The starting design is a nanobody modelled against a largely helical face of a tetratricopeptide repeat protein from Streptomycetaceae.

Target sequence: MAAVQEAVEIRRALTKTNPDAHLPNLASALHNLSIDLGEMGRREEGLTAVREAVSHYRVLANANPHLFGPALQRSLDVTAWLEGLEP

Starting nanobody: EVQLVESGGGLVQAGGSLRLSCAASGRTSSLSAMGWFRQAPGKERTFVARISLRFGNTYYADSVKGRFTISRDNAKNTVYLQMNSLKPEDTAIYYCAARKSGAAVGEFAYWGQGTQVTVSS

A model of the two together, with the target as the first chain:
């Protein structure tokens, strides 16, 4: 968990300096973090992470739908799964 | 109860490849993840790779990223570790492990007996 959270923070910092180069990696890290959180039963933290991932994937998929559309859909599927968990 | 059985270990020259398999049996529906750990002689067991069983997302130790690929076959409750570009430093006993739903990310409850991988120079 700490390593996954640290990876998100590193990628967030990189994205601030060069968004085009690093936004896909940030979105991917948030997606993965959300699944780990959900599997641990930390539903609300998972939802926060995946909703951020979805917001980034919407931007990426708008620019390149073939490359990022599948990733957007996977994050939407995770969102639906987490919303179905009991609080 | 969950039982894990590894296979596919052996001796290989540096630069070569091996594929490990881990078959899970028993109450496998309670598992959230499966993964691989390794233990070199005289060293602590360390993480190699894991895969979430629901969504298939994967995680790798930095030392194997780009060379090893974890995958799964949910129809058979089997996970695989494809090990490419092997180095002598990869020599270890490789253990399959499984995590229960709700457990912490690093908390693996079930372990196999291990399979030896030896990489000669």
């Amino acid at each position: 968990m700490a390593a996954v959270q640290e990876a998100v923070e590193i990628r967030r910092a990189l994205t601030k300096t060069n968004p085009d180069a690093h936004l896909p990696n940030l979105a991917s890290a948030l997606h993965n973090l959300s699944i780990d959180l959900g599997e641990m039963g930390r539903r609300e933290e998972g939802l926060t992470a995946v909703r951020e991932a979805v917001s980034h994937y919407r931007v990426l998929a708008n620019a390149n739908p073939h490359l990022f559309g599948p990733a957007l859909q996977r994050s939407l599927d995770v969102t639906a799964w987490l919303e179905g968990l009991e609080p | 109860e969950v039982q894990l059985v590894e296979s596919g270990g052996g001796l290989v020259q540096a630069g070569g490849s091996l594929r490990l398999s881990c078959a899970a049996s028993g109450r496998t529906s309670s598992l959230s993840a499966m993964g691989w750990f390794r233990q070199a002689p005289g060293k602590e067991r360390t993480f190699v790779a894991r895969i979430s069983l629901r969504f298939g997302n994967t995680y790798y130790a930095d030392s194997v990223k780009g060379r090893f690929t974890i995958s799964r076959d949910n129809a058979k409750n089997t996970v695989y570790l494809q090990m490419n570009s092997l180095k002598p430093e990869d020599t270890a006993i490789y253990y399959c492990a499984a995590r229960k739903s709700g457990a912490a990310v690093g908390e693996f409850a079930y372990w196999g007996q291990g399979t030896q991988v030896t990489v000669s120079s």

Residues are numbered sequentially along each chain, not by an antibody scheme. In the binder's CDR2, R54, F55 and N57 cover a hydrophobic patch formed by target I35, V78 and W81. Binder R50, Y59 and V105 gather around target D36, while binder S32, S52, R99 and G102 surround target E39. All structures and binding effects here are computed, and however believable they seem, none has been measured.

## Mutant 1: F55→W

Binder F55 rests against target I35, V78 and W81. What does tryptophan do in its place?

Prediction: Modelled affinity rises, and this mutant becomes the current lead. W55 keeps those contacts and reaches target D77, while binder Y59 stops packing against target N32. The larger ring probably covers the patch more fully.

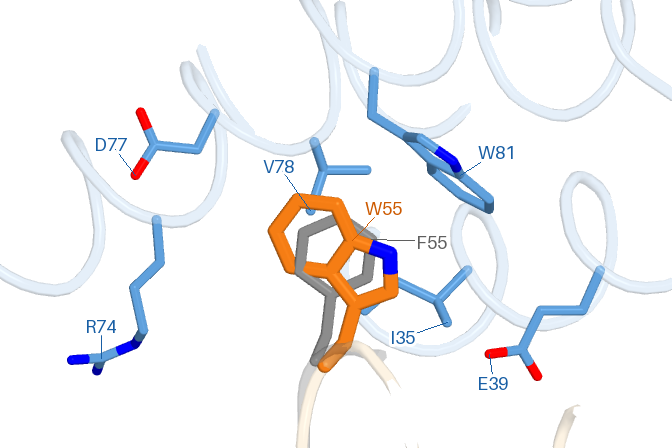
F55→W beside target I35, D77, V78 and W81, with the old side chain gray, the new one orange and target residues blue. Only one of the repeated predictions is pictured each time, with dashes for its possible hydrogen bonds; some don't hold up in repeat predictions, and the text doesn't count them.

## Mutant 2: S32→H/W55→N

In CDR1, S32 touches target E39, while binder W55 spans the hydrophobic patch. How do histidine and asparagine fare there?

Prediction: The pair ranks far worse, and no reliable binding pose emerges. Small, polar asparagine seems a poor substitute for the ring, though the histidine may share the blame.

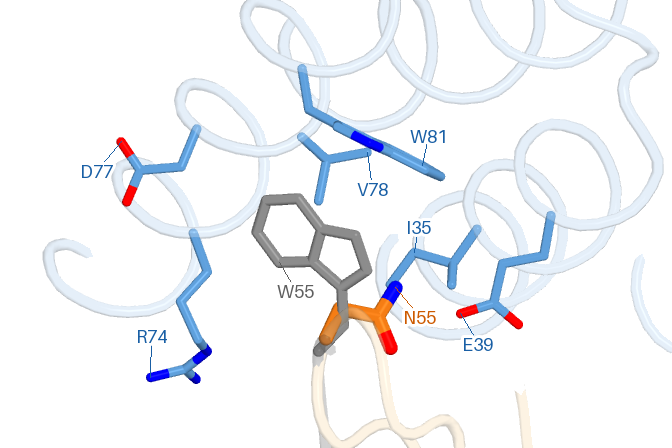
W55→N, overlaid on the earlier design's pose, with target I35, D77, V78 and W81.

## Mutant 3: S101→P

S101 in CDR3 only grazes target E39. What follows when it becomes proline?

Prediction: The mutation is expected to hurt. P101 grazes E39 just as serine does, so the contacts do not explain the drop. Proline may restrict the loop's backbone unfavorably.

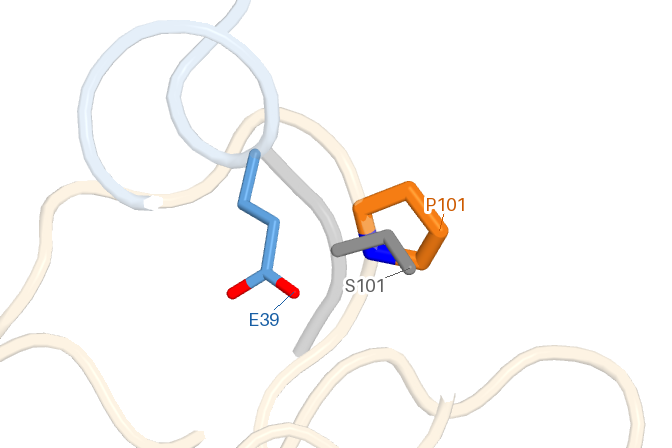
S101→P beside target E39.

## Mutant 4: R50→I/S52→A

In CDR2, R50 forms a salt bridge with target D36, and S52 hydrogen-bonds to target E39. What if both become nonpolar?

Prediction: Computed affinity falls sharply, and the nanobody cannot be placed with confidence. Neither new side chain can hydrogen-bond to a carboxylate, a likely cause, but their effects cannot be separated.

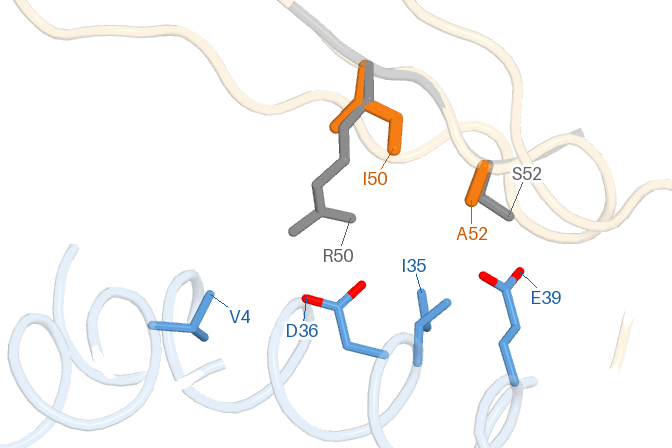
R50→I/S52→A, overlaid on the earlier design's pose, with target V4, I35, D36 and E39.

## Mutant 5: W55→N/G102→Y

Binder W55 lies on the hydrophobic patch, and G102 in CDR3 shares a backbone-to-backbone hydrogen bond with target E39. What comes of pairing asparagine at 55 with tyrosine at 102?

Prediction: This combination is predicted to diminish binding greatly and yields no trustworthy complex. Loss of the tryptophan, shared with mutant 2, is a suspect, although tyrosine may also disturb CDR3.

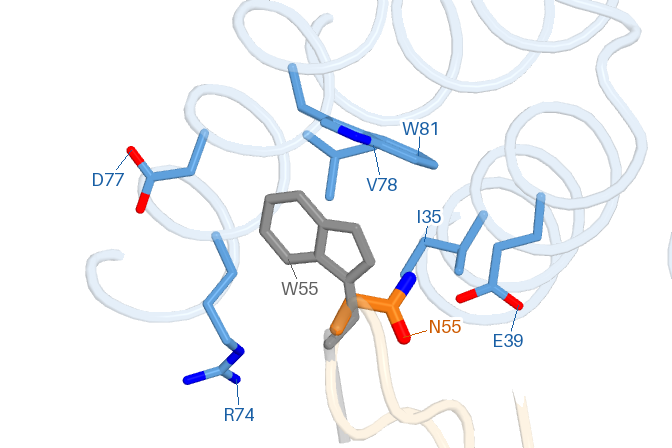
W55→N, superimposed on the earlier design's pose, near target I35, D77, V78 and W81.

## Mutant 6: Y59→F/G102→E

In the current lead, Y59 of CDR2 contacts target V4, and binder G102 bonds to the backbone of target E39. How do phenylalanine and glutamate compare?

Prediction: They rank far worse, leaving the pose uncertain. Glutamate may be repelled by the acidic surface, and phenylalanine lacks the hydroxyl available for hydrogen bonding. Either could matter.

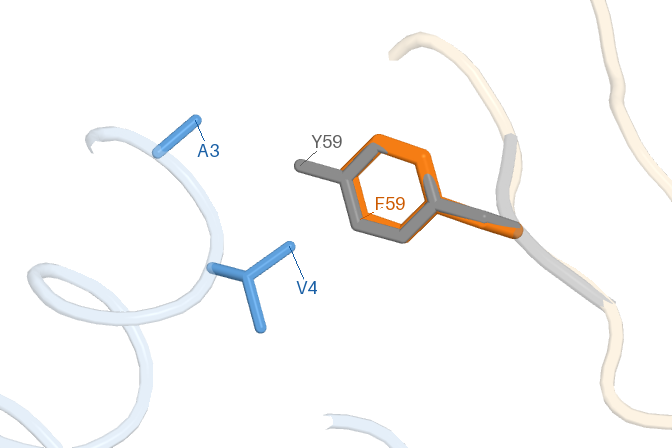
Y59→F, overlaid on the earlier design's pose, with target A3 and V4.

## Mutant 7: Y59→W/V105→L

Binder Y59 touches target V4, and V105 in CDR3 sits against target M1, D36 and M40. What happens when both side chains grow?

Prediction: The pair is expected to enhance affinity and joins W55 in the current lead. W59 contacts target V4, N32 and D36, while L105 keeps valine's partners. Fuller packing is a plausible reason, though neither mutation can be credited alone.

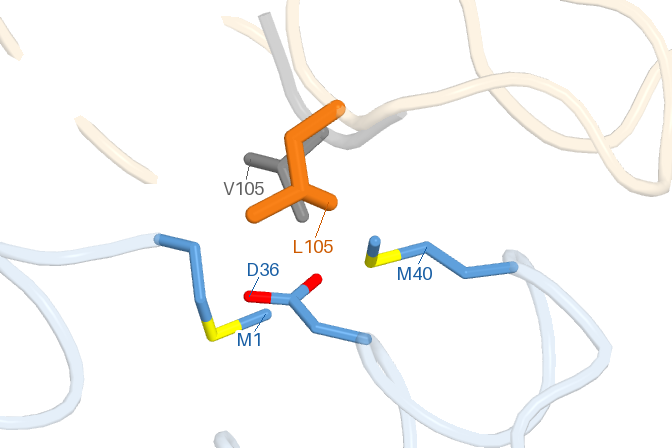
V105→L with target M1, D36 and M40.

## Mutant 8: R99→S

R99 in CDR3 makes a salt bridge with target E39. What is the effect of serine here?

Prediction: Modelled affinity falls steeply, with no dependable pose. Serine is short and neutral, so the lost charge pairing is the probable cause.

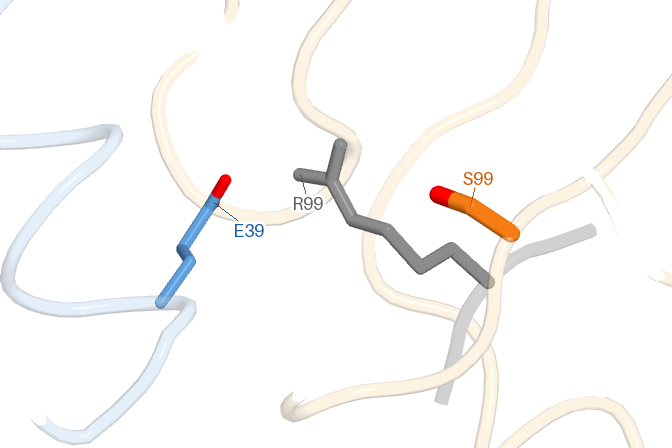
R99→S beside target E39.

## Mutant 9: R54→S

R54 in CDR2 leans on target W81. How does the design respond to serine at this position?

Prediction: The mutation is expected to hurt badly, and the binder's placement becomes unclear. Arginine's long chain and flat, charged tip suit an aromatic surface, which serine is probably too short to cover.

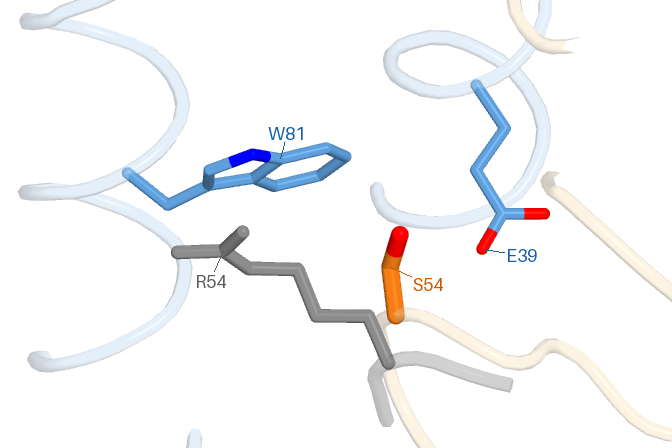
R54→S, overlaid on the earlier design's pose, with target E39 and W81.

## Mutant 10: R99→L

Binder R99 pairs with the charge of target E39. What does leucine do in its place?

Prediction: It ranks far worse, and no convincing complex forms in the model. As with serine, the salt bridge is impossible, and hydrophobic bulk apparently cannot compensate.

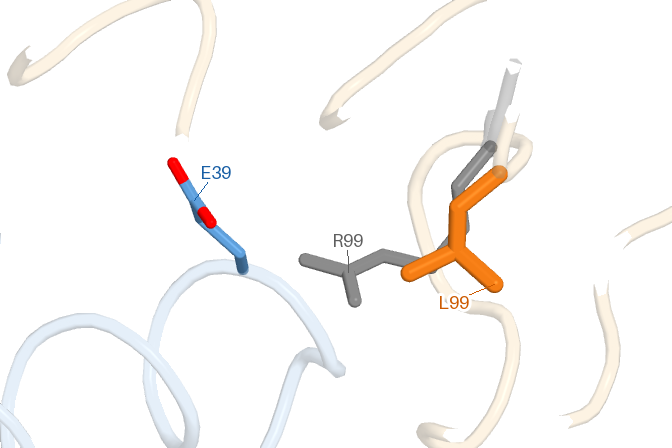
R99→L beside target E39.

## Mutant 11: N57→H

In the current lead, N57 of CDR2 hydrogen-bonds to target N32 and touches target I35. How does histidine fare?

Prediction: It is expected to reduce affinity. H57 lies against N32 and I35 and hydrogen-bonds to target D36 instead, while binder W59 gains contact with target A3. These additions do not explain the decline, though the original bond to N32 may be worth more.

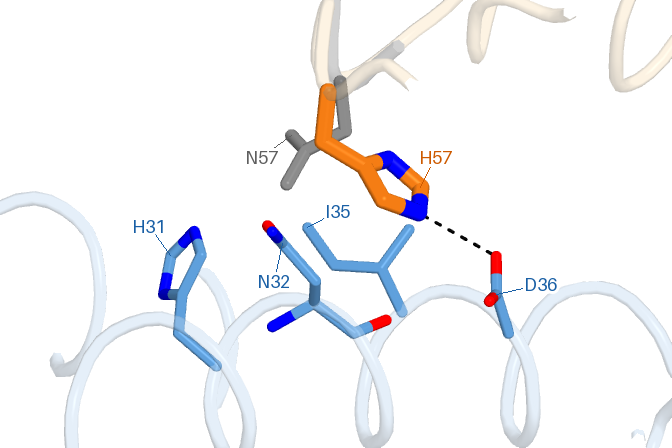
N57→H with target H31, N32, I35 and D36.

## Mutant 12: W55→I

Binder W55 covers target I35, D77, V78 and W81. What if isoleucine replaces it?

Prediction: Computed affinity falls a long way, and the pose is unresolved. Hydrophobicity alone seems insufficient, and the patch probably needs a broad aromatic ring.

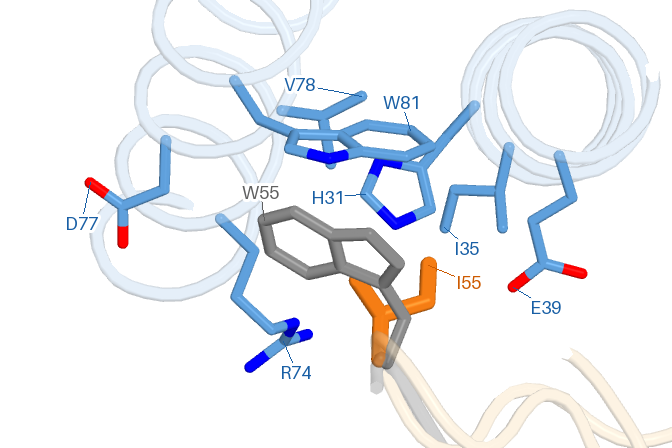
W55→I, overlaid on the earlier design's pose, with target I35, D77, V78 and W81.

## Mutant 13: S101→Y

Binder S101 makes only glancing contact with target E39. What changes with tyrosine?

Prediction: The mutation is predicted to boost binding and is carried into the current lead. Y101 now rests against E39. Its ring likely supplies contact surface that neither serine nor proline offers.

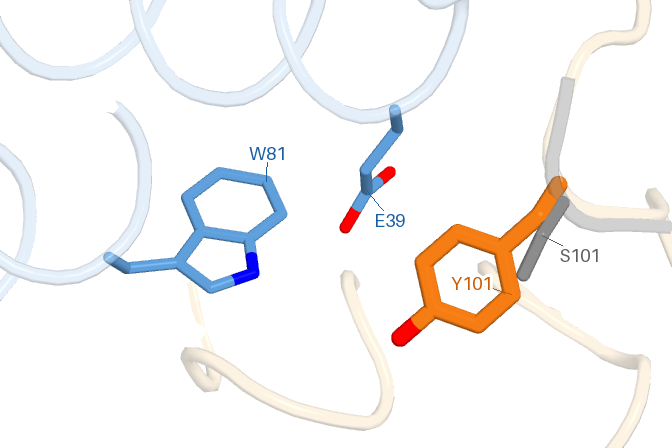
S101→Y with target E39 and W81.

## Mutant 14: G102→K

Binder G102 holds target E39 through a hydrogen bond between their backbones. What does adding a lysine side chain do?

Prediction: Modelled affinity is essentially unchanged, and the current lead keeps glycine. K102 preserves the bond, which needs no side chain. Glycine thus appears dispensable, though tyrosine and glutamate are untested on their own.

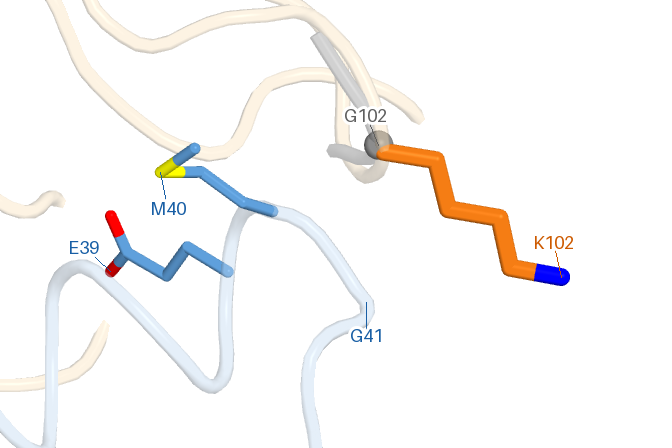
G102→K with target E39, M40 and G41.

## Mutant 15: W59→Y/L105→V

In the current lead, W59 touches just V4 on the target, and binder L105 meets target M1, D36 and M40. What happens when both revert to their starting residues?

Prediction: The mutant ranks about the same, so the current lead stands. Y59 contacts V4 and D36 and hydrogen-bonds to D36 and the backbone of target N32, while V105 keeps leucine's partners. Those bonds may offset the lost bulk, but the contacts leave unclear why the advantage seen in mutant 7 fades with Y101 present.

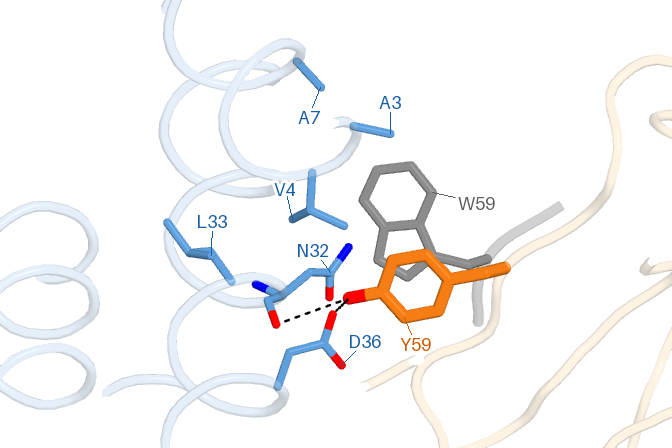
W59→Y with target V4, N32 and D36 among the surrounding residues.

## Mutant 16: R54→G/R99→K

Binder R54 lies against target W81, and binder R99 bridges to target E39. How do glycine and lysine perform in their places?

Prediction: Together they are expected to reduce affinity severely, and no credible pose is found. Glycine removes the side chain covering W81, which could suffice, judging by mutant 9. Lysine keeps the charge, and whether it could replace R99 alone remains open.

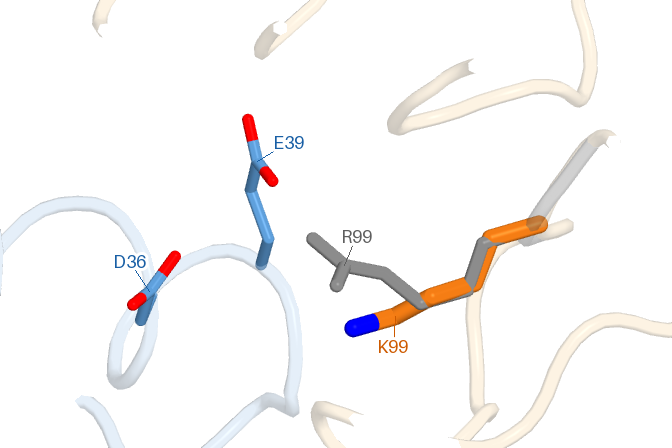
R99→K, overlaid on the earlier design's pose, with target D36 and E39.

## What this target wants from a binder

The best design is mutant 13, carrying F55→W/Y59→W/S101→Y/V105→L. It ranks far better than the start, and its interface is predicted with confidence.

Final nanobody: EVQLVESGGGLVQAGGSLRLSCAASGRTSSLSAMGWFRQAPGKERTFVARISLRWGNTWYADSVKGRFTISRDNAKNTVYLQMNSLKPEDTAIYYCAARKYGAALGEFAYWGQGTQVTVSS

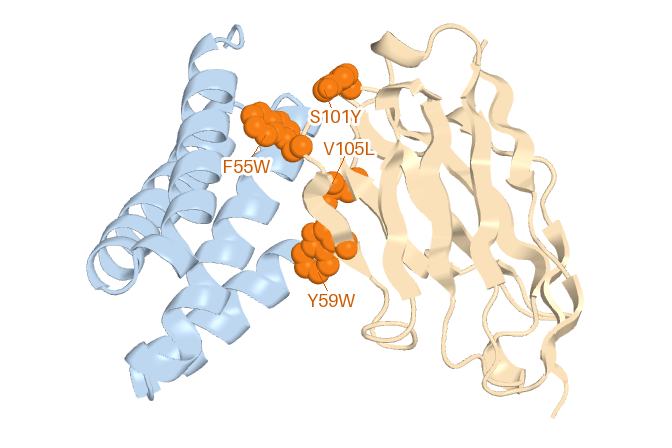
The final complex, with the target pale blue, the binder pale orange and side chains that differ from the start as orange spheres.

The predictions favor a broad aromatic at binder position 55, with tryptophan the best of those tried, over target I35, V78 and W81, and arginine at 54 against W81. They also favor charged and polar partners for the target's acids: binder R99 for E39 and, on the evidence of a joint mutation, R50 for D36 and S52 for E39. On the binder, tyrosine at 101 adds packing against E39, and asparagine is preferred to histidine at 57.

Other binder positions look more forgiving. Positions 59 and 105 accept tryptophan with leucine or tyrosine with valine, and 102, which bonds through its backbone, tolerates lysine. The predictions argue against losing the ring at 55, shortening R54, removing the partners of target D36 and E39, or placing proline at 101.